# Side chains at the interface of a minibinder and a YCII-related protein

The starting design is an 89-residue helical minibinder that sits against loops, strands and a helix end of a YCII-related domain-containing protein from Cyanobacteriota. Every structure and binding effect described here is computed, not measured.

Target sequence: MPWFVKIEKGIVDKTTFDRYVSAHKDYVRDLISQGRAAKTGYWAERGGGMLLFQADSLEEAQAIIARDPLIENGCVEYELHEWRIVVE

Starting design: GVSPAEVERLFALMQAGGVTREELEQGRRAAFDSGNPSLLFFTAKQAIELGDPALAIRLADHTMELYRDDRESNPYQVAQRMKRKALAR

Computed backbone of the complex, before any changes:
């Protein structure tokens, strides 16, 4: 199953962002339970982060990220890329 | 004023993309009226996609004005980046 990465930058203030963090974590836990090997995290520097997960196609990956509470509530902008692993 | 429900509807529309010029005008009015950072950002993004970088600059400038006392905040930083992107058009 192909890998996808959503690289994010925050667009709302901290108070607004923090409102949806718990829901985002639950959403990612659900992706893990579906066998998508999902990981979510944020950069050591401020303002951004990444969601890593598996999906069968770009179309499916787009549908998956559309349900992310951070996306649904306008908290981040993002880029979505299929990640082709060269070395493991 | 613009209702919270209308802000939410227009934000979702601007985020999805492919908006008409009439829809962009609705987003513009609601973004300036509400000051909502998500709506300001996604309306600016749609303005660029519809070939109106001047509107995107106005929306970004408004966002930076709203957050002028916290220039390290996400809304300020993303508005600054949006302005740079619009100026490159």
């Amino acid at each position: 199953m192909p890998w996808f990465v959503k690289i994010e930058k925050g667009i709302v203030d901290k108070t607004t962002f923090d409102r949806y963090v718990s829901a985002h974590k639950d959403y990612v836990r659900d992706l893990i339970s579906q066998g998508r090997a999902a990981k979510t995290g944020y950069w050591a520097e401020r303002g951004g982060g990444m969601l890593l997960f598996q999906a069968d196609s770009l179309e499916e990956a787009q549908a998956i990220i559309a349900r992310d509470p951070l996306i649904e509530n306008g908290c981040v902008e993002y880029e979505l890329h299929e990640w082709r692993i060269v070395v493991e | 004023g613009v209702s919270p429900a209308e802000v939410e509807r227009l934000f979702a529309l601007m985020q999805a993309g492919g908006v008409t010029r009439e829809e962009l005008e609705q987003g513009r009015r609601a973004a300036f009226d509400s000051g909502n950072p998500s709506l300001l950002f996604f309306t600016a993004k749609q303005a660029i996609e519809l070939g109106d970088p001047a509107l995107a600059i106005r929306l970004a400038d408004h966002t930076m004005e709203l957050y002028r006392d916290d220039r390290e905040s996400n809304p300020y930083q993303v508005a600054q980046r949006m302005k740079r992107k619009a100026l490159a058009r």

Binder Phe11 and Gln15, on helix 1, meet the target from Ile71 to Gly74. Helices 3 and 5 gather around target Ile11, while binder Glu72 reaches from a loop to target Arg46. This design is the first baseline, and replacements carry forward only when they improve on the current baseline.

## F11Y

What is the call on F11Y: keep, cut or indifferent? Indifferent; predicted binding is flat. Binder Phe11 rests against target Glu72, Asn73 and Gly74. Tyrosine loses the Glu72 contact and hydrogen-bonds to the Asn73 backbone, apparently an even trade.

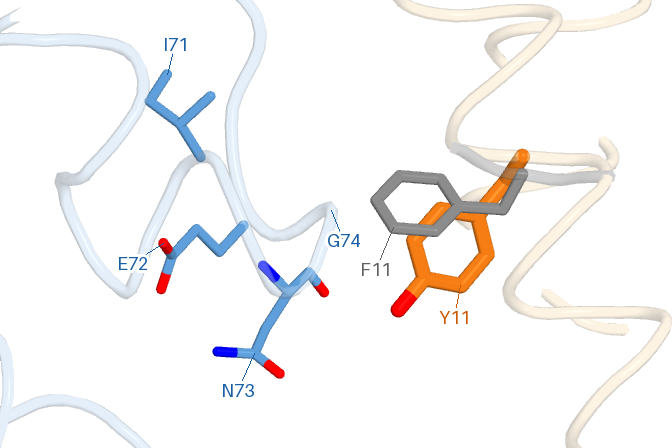
F11Y, with the old side chain gray, the new one orange and target Ile71 to Gly74 blue. Here and below, any dashes link polar atoms that lie close in one sampled model; the text counts only contacts that most of the models share.

## S38E

What happens to binding in the S38E variant? It is predicted to fall sharply. Binder Ser38, on helix 3, hydrogen-bonds to the backbone of target Gly74. Glutamate yields no reliable pose, perhaps because it is too long for so close an approach.

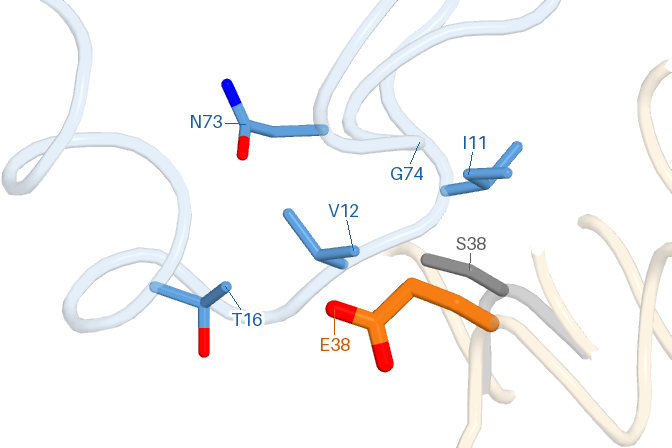
S38E beside target Ile11, Val12 and Gly74.

## N74L

Does the N74L variant outperform the baseline? No; predicted binding is on par. Binder Asn74, on helix 5, touches target Gly10 and Ile11, whereas leucine touches Gly10 and Gly47. A new salt bridge from binder Lys45 to target Glu77 may offset the reduced packing on Ile11.

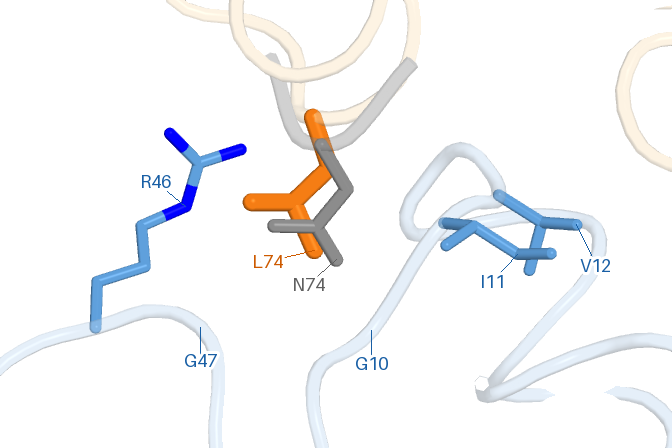
N74L beside target Gly10, Ile11 and Gly47.

## P75K

Would P75K be a step backward? Yes, predicted binding worsens greatly. Binder Pro75, early in helix 5, lies against target Ile11, Val12 and Asp13. The variant cannot be placed confidently, which suggests that the compact, rigid ring suits this loop better than flexible lysine.

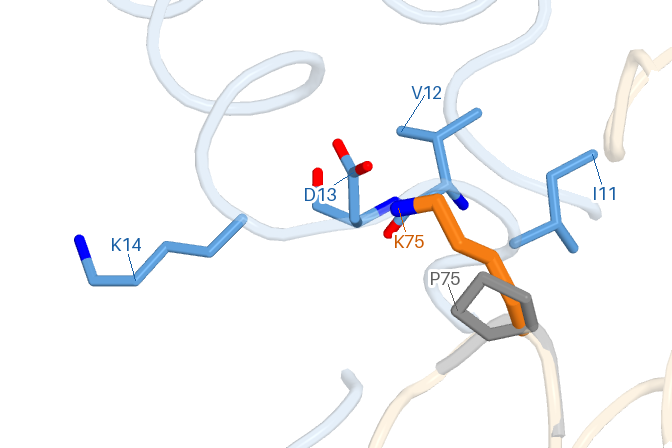
P75K laid onto the baseline's pose, near target Ile11 to Lys14.

## E72W

Could you tell me whether E72W improves affinity? No, predicted affinity drops. Binder Glu72 holds target Arg46 through a salt bridge and a backbone hydrogen bond. Tryptophan gives no dependable pose, and the missing negative charge is a plausible cause.

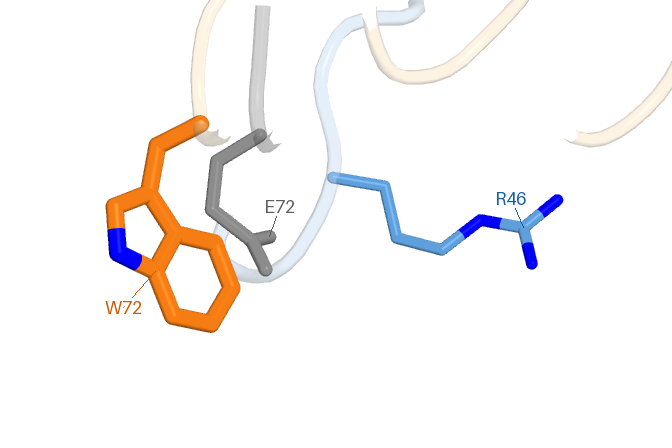
E72W beside target Arg46.

## F11H, S38I and F42V

Keep, cut or indifferent for F11H, S38I and F42V together? Cut; modelled binding is far worse. In the baseline, binder Phe11 and Ser38 meet target Gly74, and binder Phe42 covers target Ile11. The variant has no trustworthy pose, and no single replacement can be blamed.

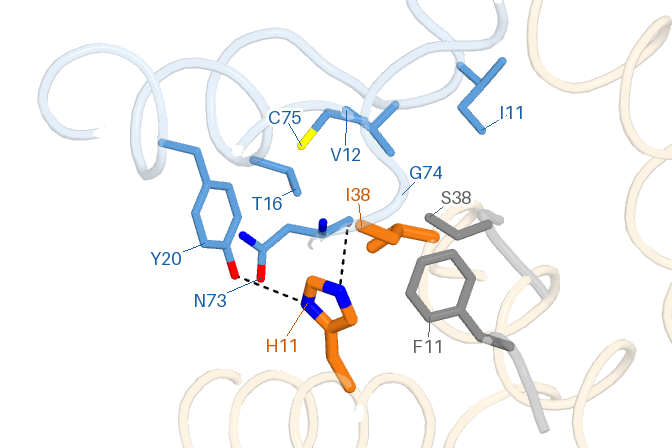
S38I and F11H near target Ile11, Asn73 and Gly74.

## F11V, F41L and R81A

What happens to binding with F11V, F41L and R81A? It is expected to fall steeply. These replacements remove two interface rings, including binder Phe41 against target Ile11 and Glu77, and a positive charge near target Lys9. No convincing pose emerges; lost packing may outweigh any relief from repulsion.

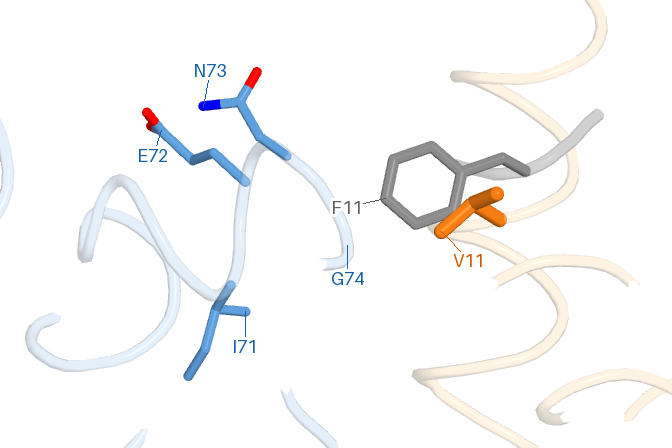
F11V beside target Ile71 to Gly74.

## F11R

Is it fair to say that F11R outperforms the baseline? Yes, by a wide predicted margin, and it becomes the new baseline. Like phenylalanine, binder Arg11 rests on target Asn73 and Gly74, but it also hydrogen-bonds to the backbone of target Glu72. A target helix ends here, and its exposed carbonyls probably welcome a positively charged donor.

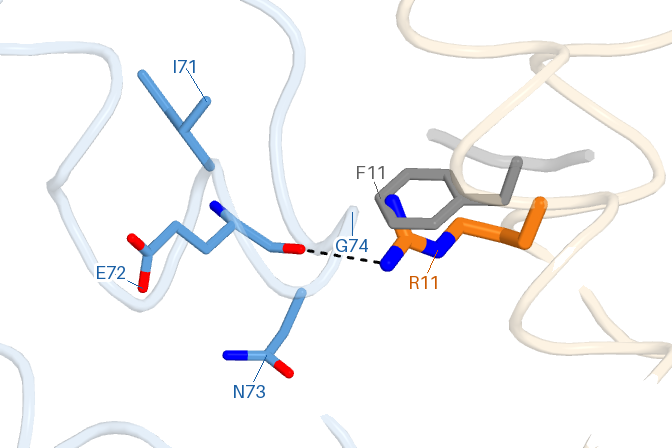
F11R beside target Ile71 to Gly74.

## E8K, E72D and V78L

Would E8K, E72D and V78L together be a step backward? Yes, predicted binding worsens greatly. Binder position 8 only grazes target Glu72 either way. Binder Asp72 makes a backbone hydrogen bond to target Arg46, which the baseline's glutamate now only brushes, and binder Leu78, like valine, meets target Ile11. Elsewhere, binder Gln15 loses its bond to target Ile71, though other bonds appear. These mixed changes do not explain the loss.

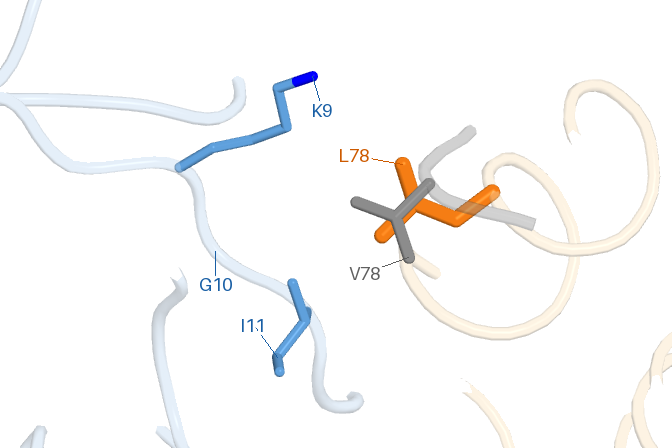
V78L beside target Lys9, Gly10 and Ile11.

## N74S

Does N74S improve affinity for the target? No, computed affinity drops sharply. Binder Asn74 lies against target Gly10 and Ile11, and serine leaves the pose uncertain. Since the similarly sized leucine is tolerated, serine may simply be too small.

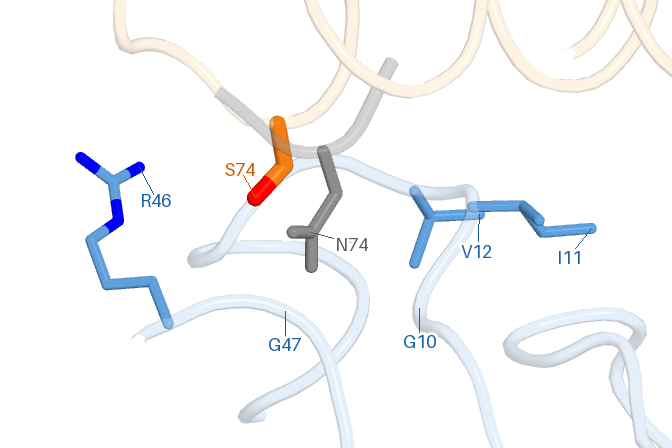
N74S laid onto the baseline's pose, near target Gly10, Ile11 and Gly47.

## P37A

What is the call on P37A: keep, cut or indifferent? Indifferent; modelled binding is flat. Binder Pro37, on helix 3, leans on target Val12, while alanine only skims Ile11 and Val12. That packing seems to contribute little.

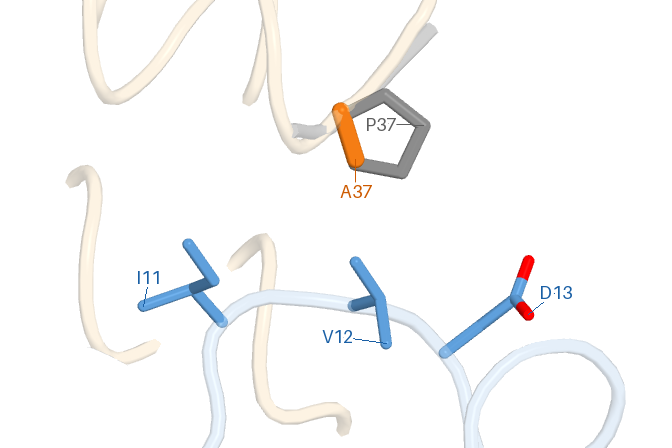
P37A beside target Ile11, Val12 and Asp13.

## F41Y

What happens to binding in the F41Y variant? It is predicted to stay put. Either ring at binder position 41 covers target Ile11 and Glu77. Tyrosine adds a hydrogen bond to that glutamate, which may only repay the cost of displacing water.

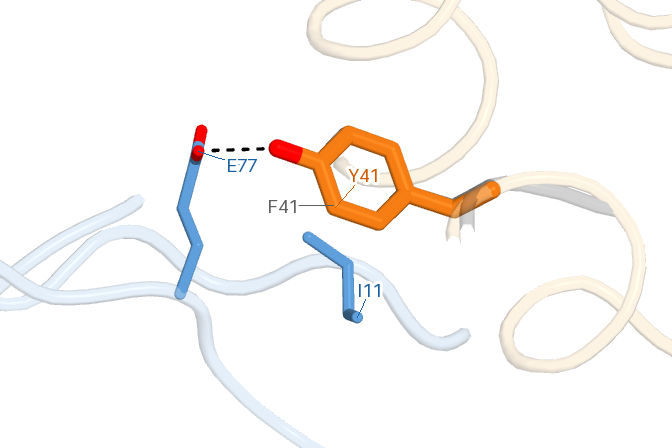
F41Y beside target Ile11 and Glu77.

## R11L

Does the R11L variant outperform the baseline? No; its predicted binding falls far short. Leucine loses binder Arg11's hydrogen bond to target Glu72 and scarcely reaches target Asn73 and Gly74. It appears to lack both the length and the polarity for this site.

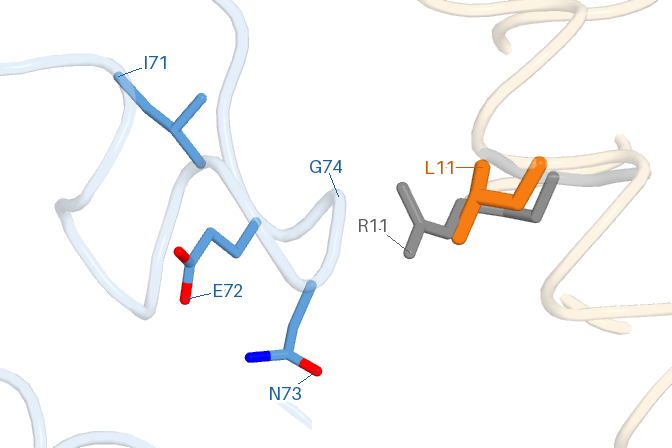
R11L beside target Ile71 to Gly74.

## Q15Y

Would Q15Y be a step backward? Yes, a large one in predicted binding. Binder Gln15 hydrogen-bonds to the backbone of target Ile71. Tyrosine bonds to the backbone of target Val76 instead and touches Ile71, Gly74 and Tyr78. The original bond, or glutamine's slimmer shape, apparently matters more than broader contact.

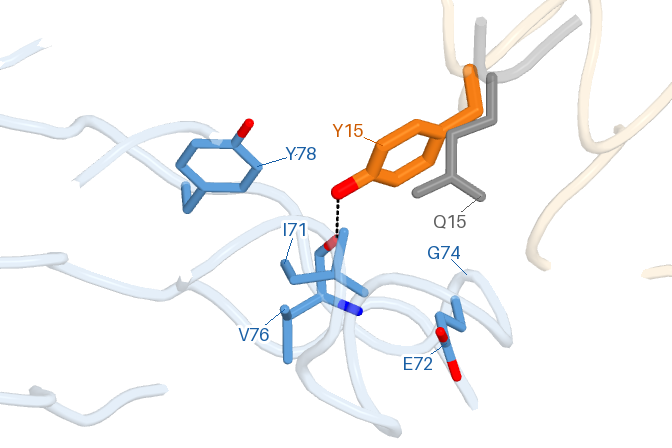
Q15Y among target Ile71, Gly74, Val76 and Tyr78.

## R11M

Could you tell me whether R11M improves affinity? No, predicted affinity drops steeply. Methionine preserves binder Arg11's packing against target Asn73 and Gly74 but loses the bond to target Glu72. This suggests that arginine's advantage lies in its charged, hydrogen-bonding tip.

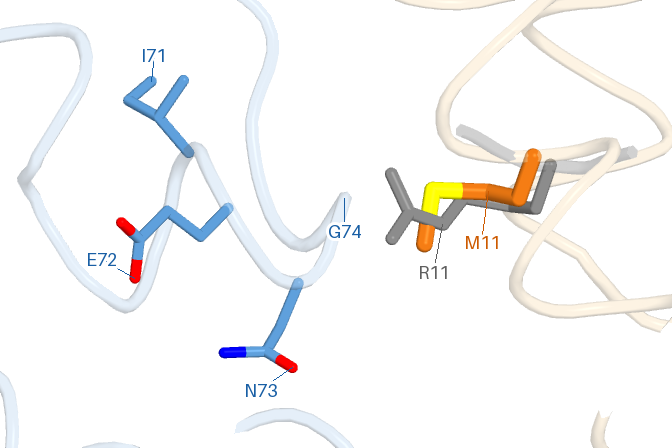
R11M beside target Ile71 to Gly74.

## S38R

Keep, cut or indifferent for S38R? Cut; computed binding is much worse. Binder Ser38 bonds to the backbone of target Gly74, whereas arginine gives no reliable pose. Long side chains of both charges fare poorly here, so size is the likelier problem.

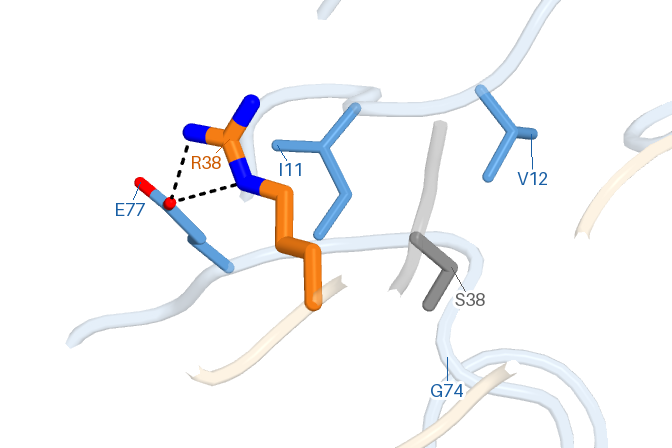
S38R near target Ile11, Gly74 and Glu77.

## A12K, P37A and Q77E

What happens to binding with A12K, P37A and Q77E? It is predicted to rise, and all three enter the baseline. Binder Ala12 and Gln77 have no steady target contact. In their place, Lys12 brushes target Glu72, and binder Glu77 forms a salt bridge with target Arg46. Binder Ala37 again loosens the contact with target Val12. Because P37A alone is neutral, the gain probably comes from one or both new charges.

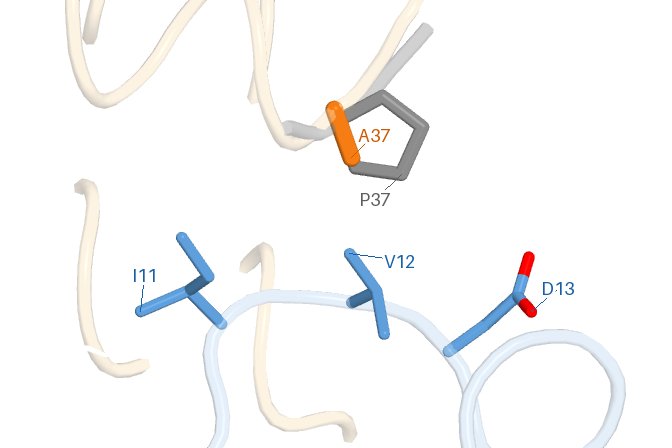
P37A beside target Ile11, Val12 and Asp13.

## V78A

Is it fair to say that V78A outperforms the baseline? Yes; predicted binding improves, and the replacement is kept. Binder Val78, on helix 5, touches target Lys9 and Ile11 in the baseline. Alanine keeps only the Ile11 contact, while binder Glu72 gains packing against target Arg46. The smaller side chain may let the surfaces settle together more easily.

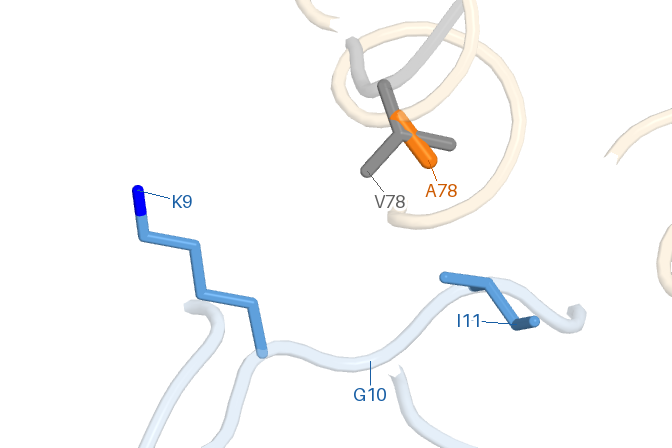
V78A beside target Lys9, Gly10 and Ile11.

## What this target wants from a binder

The best design carries F11R, A12K, P37A, Q77E and V78A. It is predicted to bind far better than the start, with a confidently modelled interface.

Final design: GVSPAEVERLRKLMQAGGVTREELEQGRRAAFDSGNASLLFFTAKQAIELGDPALAIRLADHTMELYRDDRESNPYEAAQRMKRKALAR

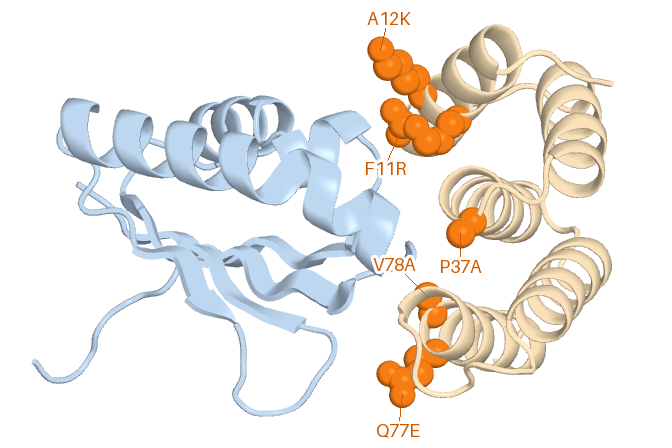
The final complex, with the target pale blue, the binder pale orange and side chains that differ from the start as orange spheres.

The predictions favor hydrogen bonds to the target backbone around its helix end: binder Arg11 to Glu72, Gln15 to Ile71 and the small Ser38 to Gly74. Around the target's Ile11 loop, they favor retaining the binder's aromatic rings at 41 and 42, a medium-sized residue at 74 and proline at 75, with a small alanine at 78. Glutamates at binder positions 72 and 77 appear to suit target Arg46, although positions 42 and 77 are never varied alone. Binder position 37 accepts proline or alanine.

The replacements to avoid, by the same predictions, are uncharged substitutes for binder Arg11, tyrosine at 15, bulk at 38, tryptophan at 72, serine at 74 and lysine at 75. An extra hydrogen bond or a broader contact does not by itself mean better predicted binding.